Nanobody variants against a Faecalicoccus flavodoxin-like protein

Target, a flavodoxin-like domain-containing protein from Faecalicoccus: MSKKALIVYYSQGSSVAHLKDLILNAVDADVCRIEALEPYPEDHASLVKTVNAQVQKGVDPAYKPVSVDISSYDTIFVGTPNWSGTLALPLRTFLKEHDFANKKVLPFLSHGGAGIENIEKDLHALCPSATICEPFMIQGQTDEETEADLNVWLYANAPDCIE

Starting binder, a 121-residue nanobody: QVQLVESGGGVVQPGRSLRLSCAASGFTISDYNMGWYRQAPGKQRELVARINRRSRRTNYADSVKGRFTISRDNSKNTMYLQMNSLKPEDTAVYYCAAFRLLEMYNFKNYWGQGTQVTVSS

This is the structural model for those sequences.
């Protein structure tokens, strides 16, 4: 019997949400979507300005309440866009508020071209005592190769969750 | 000669119900994770509902929770989507799909051709 994972993710556009769907095609998981309490601008330039200002000021923006019990899972997928070199900020707030000790954390992310930047380092800081696995990342939108590549990553990093 | 065939789409008024069927041939649906996806014009295809092959755990998109129910009848090799309380935003082409990750480089994914659902007054 496969182990049930948790997928926690933030998605502004469709890319991270689609990666989550691809994971669900192969993995037994519950899903927890993180939504900003105060919505971000849809316009990319405005989004970048807002996020940069929040990062510089050290703001931890609130997220809409969720009912999730991290202690029920051994494996947790964490999905995020790259926002100014780090995770989506409402997702950072969620990670700060929960205990990931002894959990296996599988990051998946989309970026605009800058790659992973500080996301892996920041995950180690946000989830101390967790095992942070090699991230899966794409640039921009998913494409016809994404599912195959993701499945290789799933088999390598979370074989016990494959259904 | 693997095939998935959707049926049951159509034009309905808001608040009504539809039941989609997905008949499979060339494989046994109980060996696969099964799902319904939808795609509205100009949008990415999105997962609507799925059911795991072994655990039978279901997942639903937030937009359809409490309104849609995925099920399967293994004796008929057919999957269903019961869609209640339909809204105009449910208008899309609906696809059934089957998935199985057998080993690192052996992923099976089968897709139907889609059936149109249109919800309008």

The site spans two helical stretches of the target, Asp21 to Ala26 and Glu147 to Ala156, along with the segment from Val27 to Asp30 and the chain's end at Glu163. The nanobody's CDR1 and CDR2 loops meet exposed backbone and acidic side chains, while CDR3 lies mainly against the second stretch. Residues are numbered sequentially along each chain, without an antibody numbering scheme. All structures and binding outcomes here are computer predictions, not measurements. Each mutant is built on and compared with the reference, the best design so far.

1. Does N52R + E103G + M104P improve binding to the target? No, predicted binding is worse. Binder Arg52 trades a hydrogen bond to target Asp28 for bonds to the Leu24 and Val27 backbone and a salt bridge with Glu163. In CDR3, Gly103 only grazes target Tyr155, and Pro104 loses methionine's contacts with Val152 and Ala156. The lost packing may outweigh the polar gains. The starting design remains the reference.

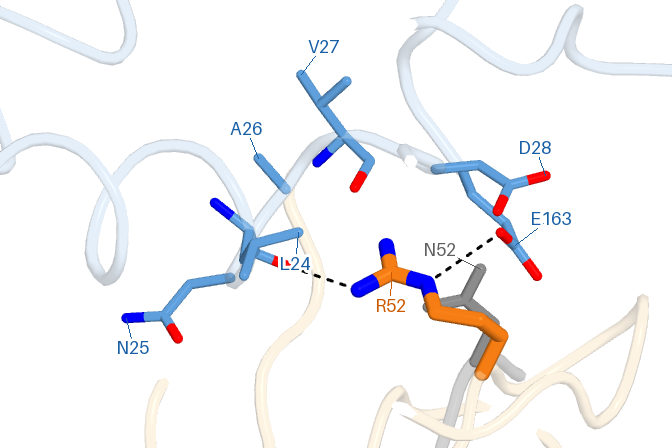
N52R beside target Leu24 to Asp28 and Glu163, with the old side chain gray, the new one orange and target residues blue. Here and below, any dashes link polar atoms that lie close in one sampled model; some don't hold up in repeat predictions, and the text doesn't count them.

2. How does E103G + F107W change affinity for the target? It is predicted to raise it. Binder Phe107 rested on target Glu147 and Asn151, whereas tryptophan covers Ala148, Asn151 and Val152. Gly103 gives up most contact with target Tyr155, and binder Gln44 gains a hydrogen bond to Ser14. The larger ring plausibly suits this partly nonpolar helix face, though neither edit is tested alone. Both enter the reference.

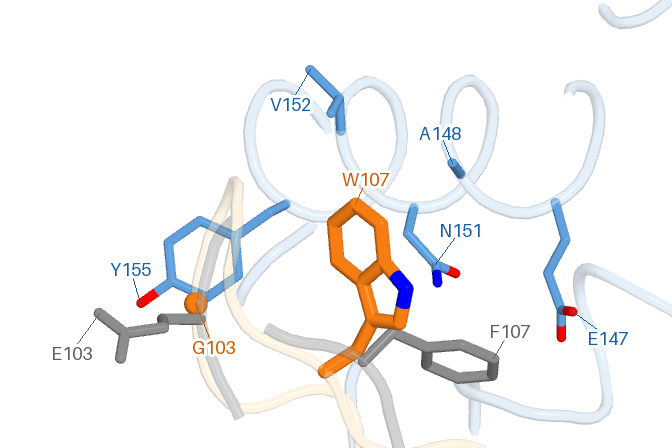
F107W and E103G with target Glu147, Ala148, Asn151, Val152 and Tyr155.

3. Is the R50G + R54H + R57Q mutant predicted to bind more strongly? No, it appears to bind far more weakly. In the reference, binder Arg50 hydrogen-bonds to the target backbone at Leu24 and Val27, Arg54 lies against Glu163, and Arg57 forms a salt bridge with Asp28. The mutant cannot be placed reliably, perhaps because it strips three positive side chains from a loop facing an acidic surface.

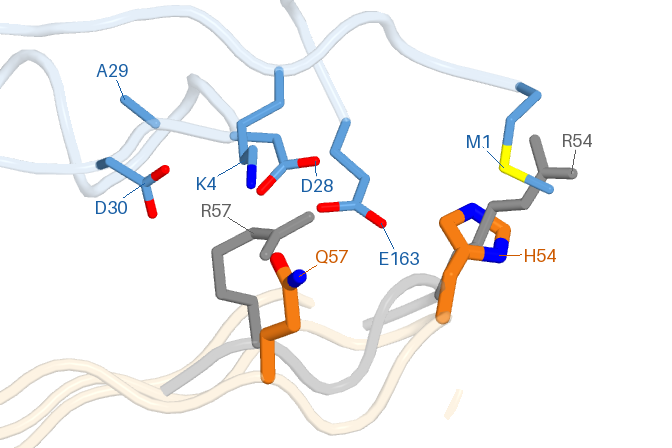
R57Q and R54H, laid onto the reference pose, near target Lys4, Asp28, Asp30 and Glu163.

4. Is M104I expected to enhance affinity, reduce it or leave it alone? It is expected to reduce it greatly. Binder Met104 spans target Val152, Tyr155 and Ala156. Isoleucine misses Ala156, and binder Arg54 also stops packing against Glu163. A long, flexible side chain may fit this helix better than a branched one, although such small contact changes hardly explain the size of the drop.

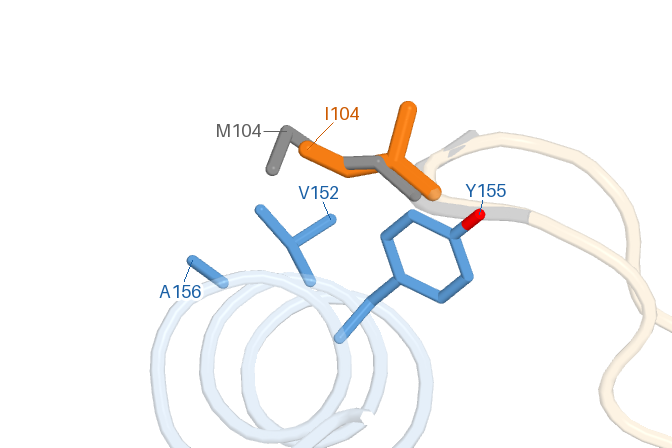
M104I with target Val152, Tyr155 and Ala156.

5. Does N59R + Y105R improve binding? No, it makes modelled binding much worse. Binder Asn59 had a hydrogen bond to the backbone of target Ala29, and Tyr105 sat against Val152. The mutant yields no dependable complex, so its contacts are unknown and either edit could be responsible.

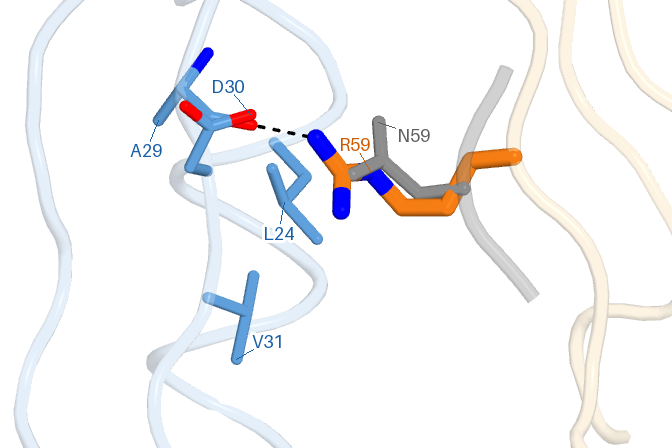
N59R with target Leu24, Ala29, Asp30 and Val31.

6. How does N59R + G103A change affinity? It sharply lowers predicted affinity. Binder Arg59 keeps the bond to target Ala29, touches Leu24 and adds a salt bridge with Asp30, while Ala103, like glycine, scarcely reaches Tyr155. These contacts do not explain the loss. Arg59 is suspect because both mutants carrying it fare badly, but each includes another edit.

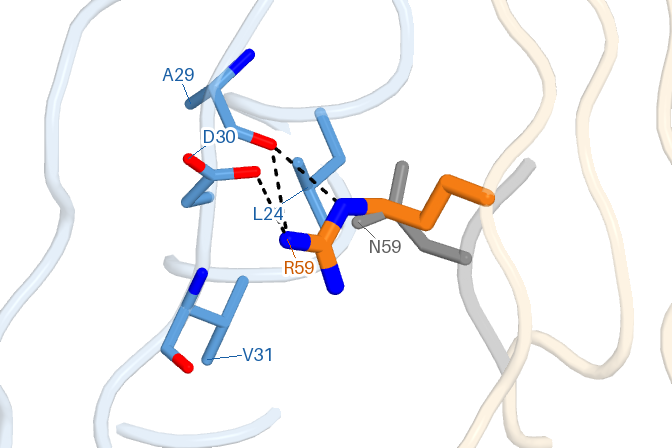
N59R beside target Leu24 and Ala29 to Val31.

7. Is M104P + Y105R + N109K predicted to bind more strongly? No, it appears to bind more weakly. Binder Lys109 turns a hydrogen bond with target Glu147 into a salt bridge, and Arg105 still meets Val152, but Pro104 retains only Tyr155. Farther away, binder Leu47 loses its bond to Asp21 and its contact with Leu24, and Arg50 loses its bond to Val27. The new charge pair seems too little to offset these losses.

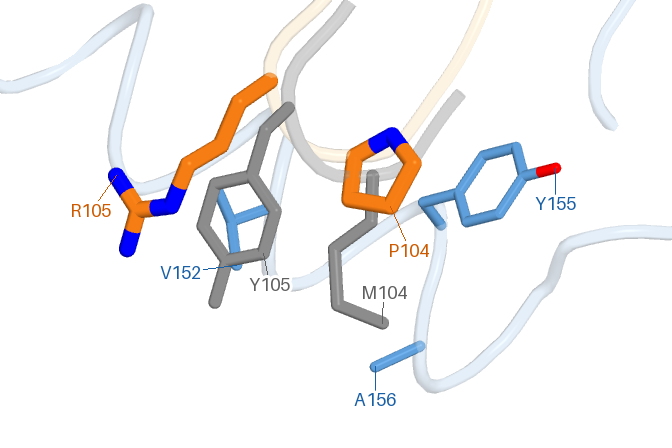
M104P and Y105R with target Val152, Tyr155 and Ala156.

8. Does N33T + M104P + N109K count as affinity-enhancing, reducing or neutral? It is computed to be affinity-reducing. Binder Thr33 bonds to target Glu163 but lacks asparagine's bond to the Asn25 backbone. Lys109 again pairs with Glu147, Pro104 again misses Val152 and Ala156, and binder Leu47 loses the same contacts. Every mutant with Pro104 has fallen behind, which suggests, without proving, that methionine's reach matters.

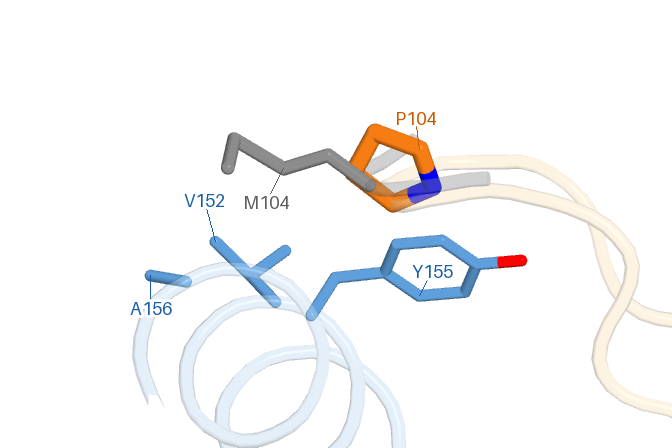
M104P against target Val152, Tyr155 and Ala156.

9. Does N33K + R50I + R53Y improve binding? Yes, predicted binding improves. Binder Ile50 barely reaches the target, but Lys33 takes over Arg50's hydrogen bonds to the Leu24 and Val27 backbone. In place of asparagine's bonds, the lysine also lies along target Asn25 and Ala26 and forms a salt bridge with Glu163. Binder Tyr53 rests on Glu163 as arginine did. All three edits pass into the reference, with the credit undivided.

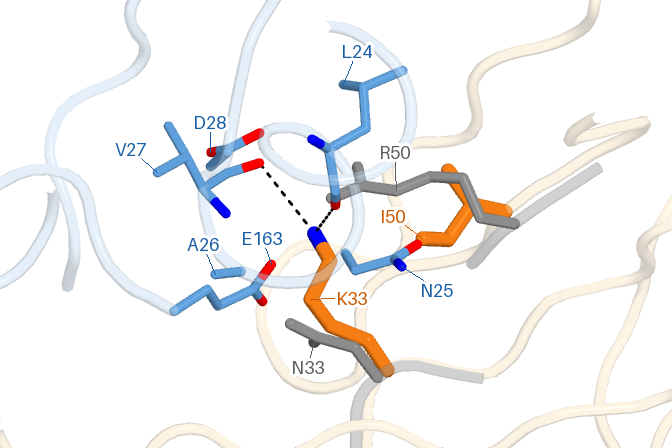
N33K and R50I with target Leu24 to Asp28 and Glu163.

10. What does R54F + N59L + F99I do to affinity? It is predicted to lower it steeply. In the reference, the backbone of binder Arg54 bonds to target Glu163, Asn59 bonds to the Ala29 backbone, and Phe99 covers Asn25. No trustworthy binding mode emerges for the mutant. Leucine cannot supply asparagine's side-chain hydrogen bond, but the lost charge or the lost ring at 99 may matter too.

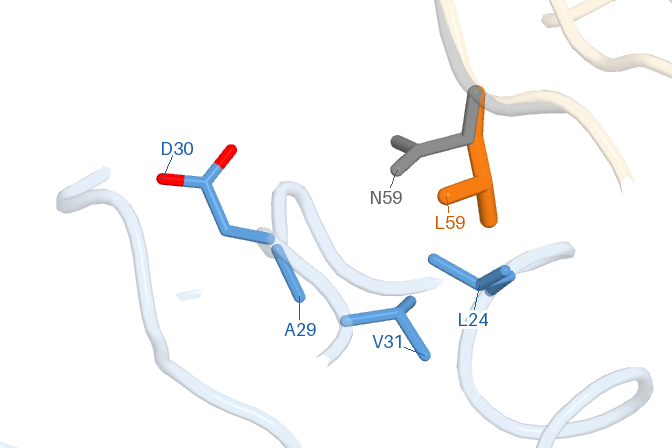
N59L, laid onto the reference pose, with target Leu24 and Ala29 to Val31.

11. Is the K33N mutant predicted to bind more strongly? No, it appears far weaker. Removing binder Lys33 takes away its bonds to the target's Leu24 and Val27 backbone and its salt bridge with Glu163, and the placement becomes uncertain. Asparagine was tolerated here while binder Arg50 made those backbone bonds. The likely lesson is that these carbonyls need a long, positive hydrogen-bond donor from one position or the other.

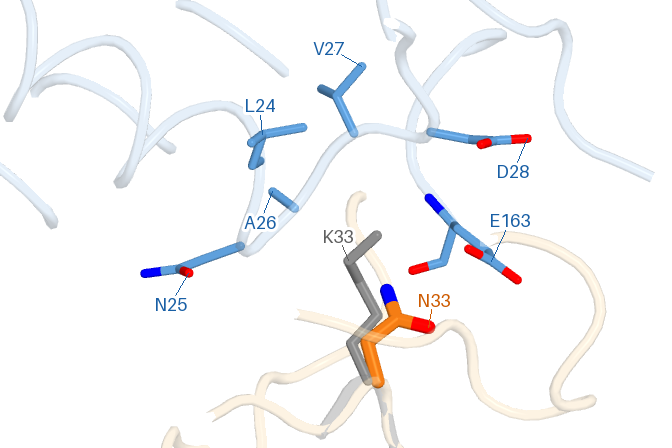
K33N, laid onto the reference pose, near target Leu24 to Asp28 and Glu163.

12. Is I50Q + F99Q + M104Y enhancing, reducing or neutral for affinity? It is predicted to be strongly reducing. Binder Ile50 made little contact, but Phe99 covered target Asn25 and Met104 spanned Val152, Tyr155 and Ala156. A polar residue at 99 and a rigid ring at 104 could each spoil that packing, though there is no reliable complex to show it.

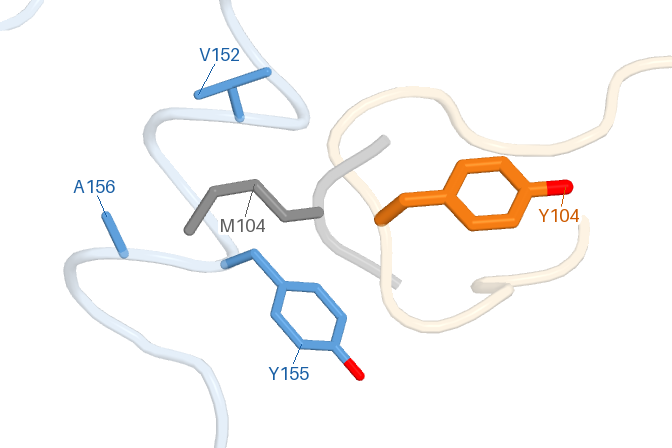
M104Y, laid onto the reference pose, with target Val152, Tyr155 and Ala156.

13. Does I50Y + N52H + Y53K improve binding? No, computed binding is far worse. Binder Asn52 had hydrogen bonds to target Asp28 and Glu163, Tyr53 leaned on Glu163, and Ile50 brushed Leu24 and Asn25. Rings at 50 and 52 might crowd this region, but the mutant's position is too uncertain to tell.

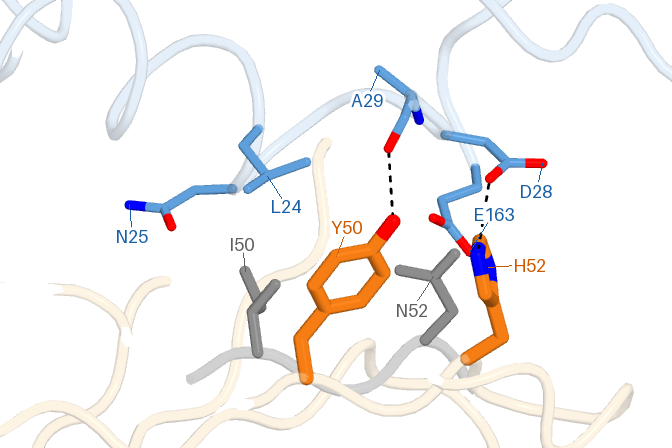
N52H and I50Y with target Leu24, Asn25, Asp28, Ala29 and Glu163.

14. How does Y53R change affinity? It is expected to raise it. Binder Arg53 keeps the contact with target Glu163 and adds a hydrogen bond to it through its own backbone. Meanwhile binder Lys33 loses its Glu163 salt bridge and Ala26 contact, and Asn52 loses its Glu163 bond. A positive residue may suit the target's acidic end better than tyrosine. This mutant becomes the reference, and it implies that the gain in mutant 9 came from N33K + R50I.

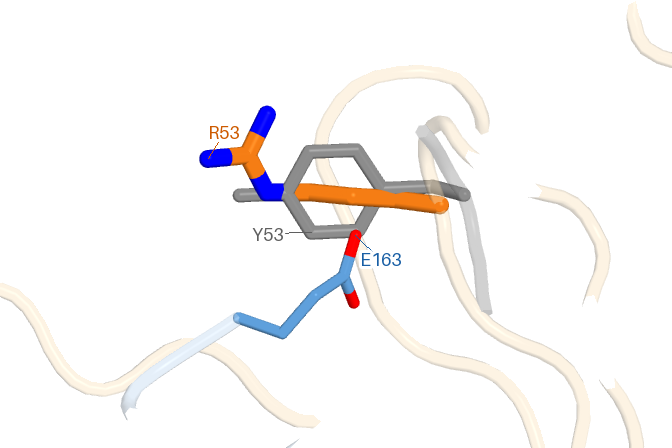
Y53R beside target Glu163.

15. Is the G103I mutant predicted to bind more strongly? No, it appears to bind much more weakly. Binder Gly103 hardly touches target Tyr155, so lost contacts do not explain why the mutant has no convincing placement. Glutamate was accommodated here in the starting design, so isoleucine's branching near the backbone may disturb the loop more than size alone would.

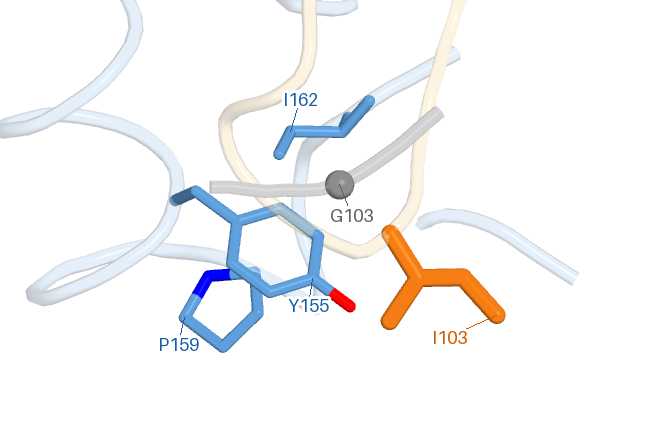
G103I, laid onto the reference pose, with target Tyr155, Pro159 and Ile162.

16. Is R54Y affinity-enhancing, reducing or neutral? It greatly reduces modelled affinity. Binder Arg54 bonds through its backbone to target Glu163, whereas tyrosine only skims that residue. Since the lost bond is a backbone one, arginine probably helps indirectly, through loop shape or attraction to the acidic surface. The reference stands.

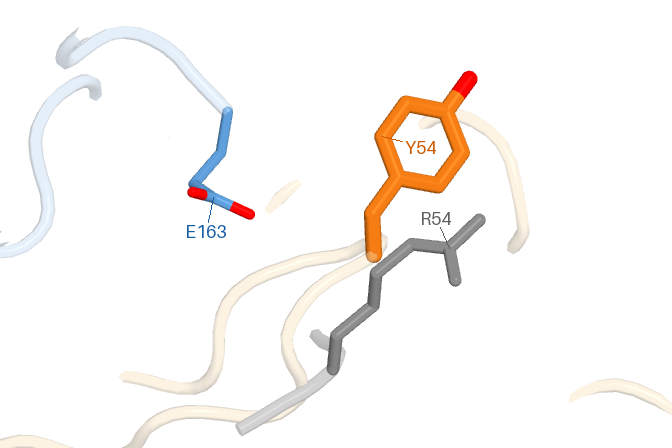
R54Y beside target Glu163.

The best design overall is mutant 14, which carries N33K + R50I + E103G + F107W and is predicted to bind far better than the start, with a confidently modelled interface: QVQLVESGGGVVQPGRSLRLSCAASGFTISDYKMGWYRQAPGKQRELVAIINRRSRRTNYADSVKGRFTISRDNSKNTMYLQMNSLKPEDTAVYYCAAFRLLGMYNWKNYWGQGTQVTVSS

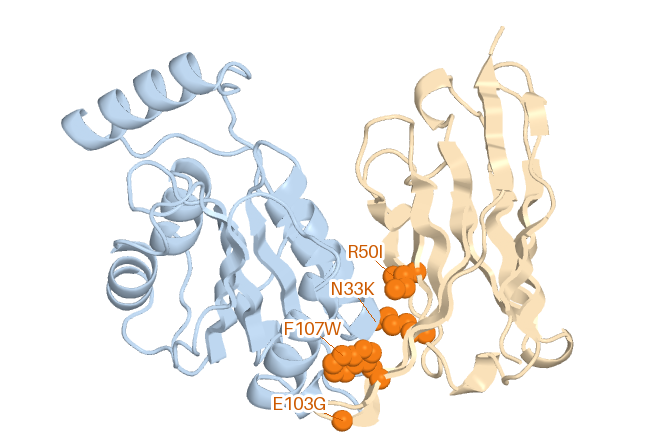
The whole final complex, with the target pale blue, the binder pale orange and side chains that differ from the start as orange spheres.

What does this target want from a binder? On the polar side, the predictions favor a long, positive donor to the target's Leu24 and Val27 backbone, best supplied by binder Lys33 alongside Ile50. They favor keeping binder Arg53 and Arg54 by target Glu163. Evidence from combined edits also supports Asn52 and Arg57 by target Asp28, Asn59 by Ala29, and Phe99 on Asn25. The binder's framework residues Tyr37 and Leu47 meet the helix around target Asp21, but are never varied.

In CDR3, the predictions favor flexible, nonpolar Met104 across target Val152, Tyr155 and Ala156, and the broad ring of Trp107 on Ala148, Asn151 and Val152, together with Gly103. They disfavor isoleucine at binder position 103 or 104, tyrosine at 53 or 54, and removing the backbone donor without a replacement. Pro104 and Arg59 also look unfavorable, though only seen with other edits, and an added salt bridge is no assurance of better predicted binding.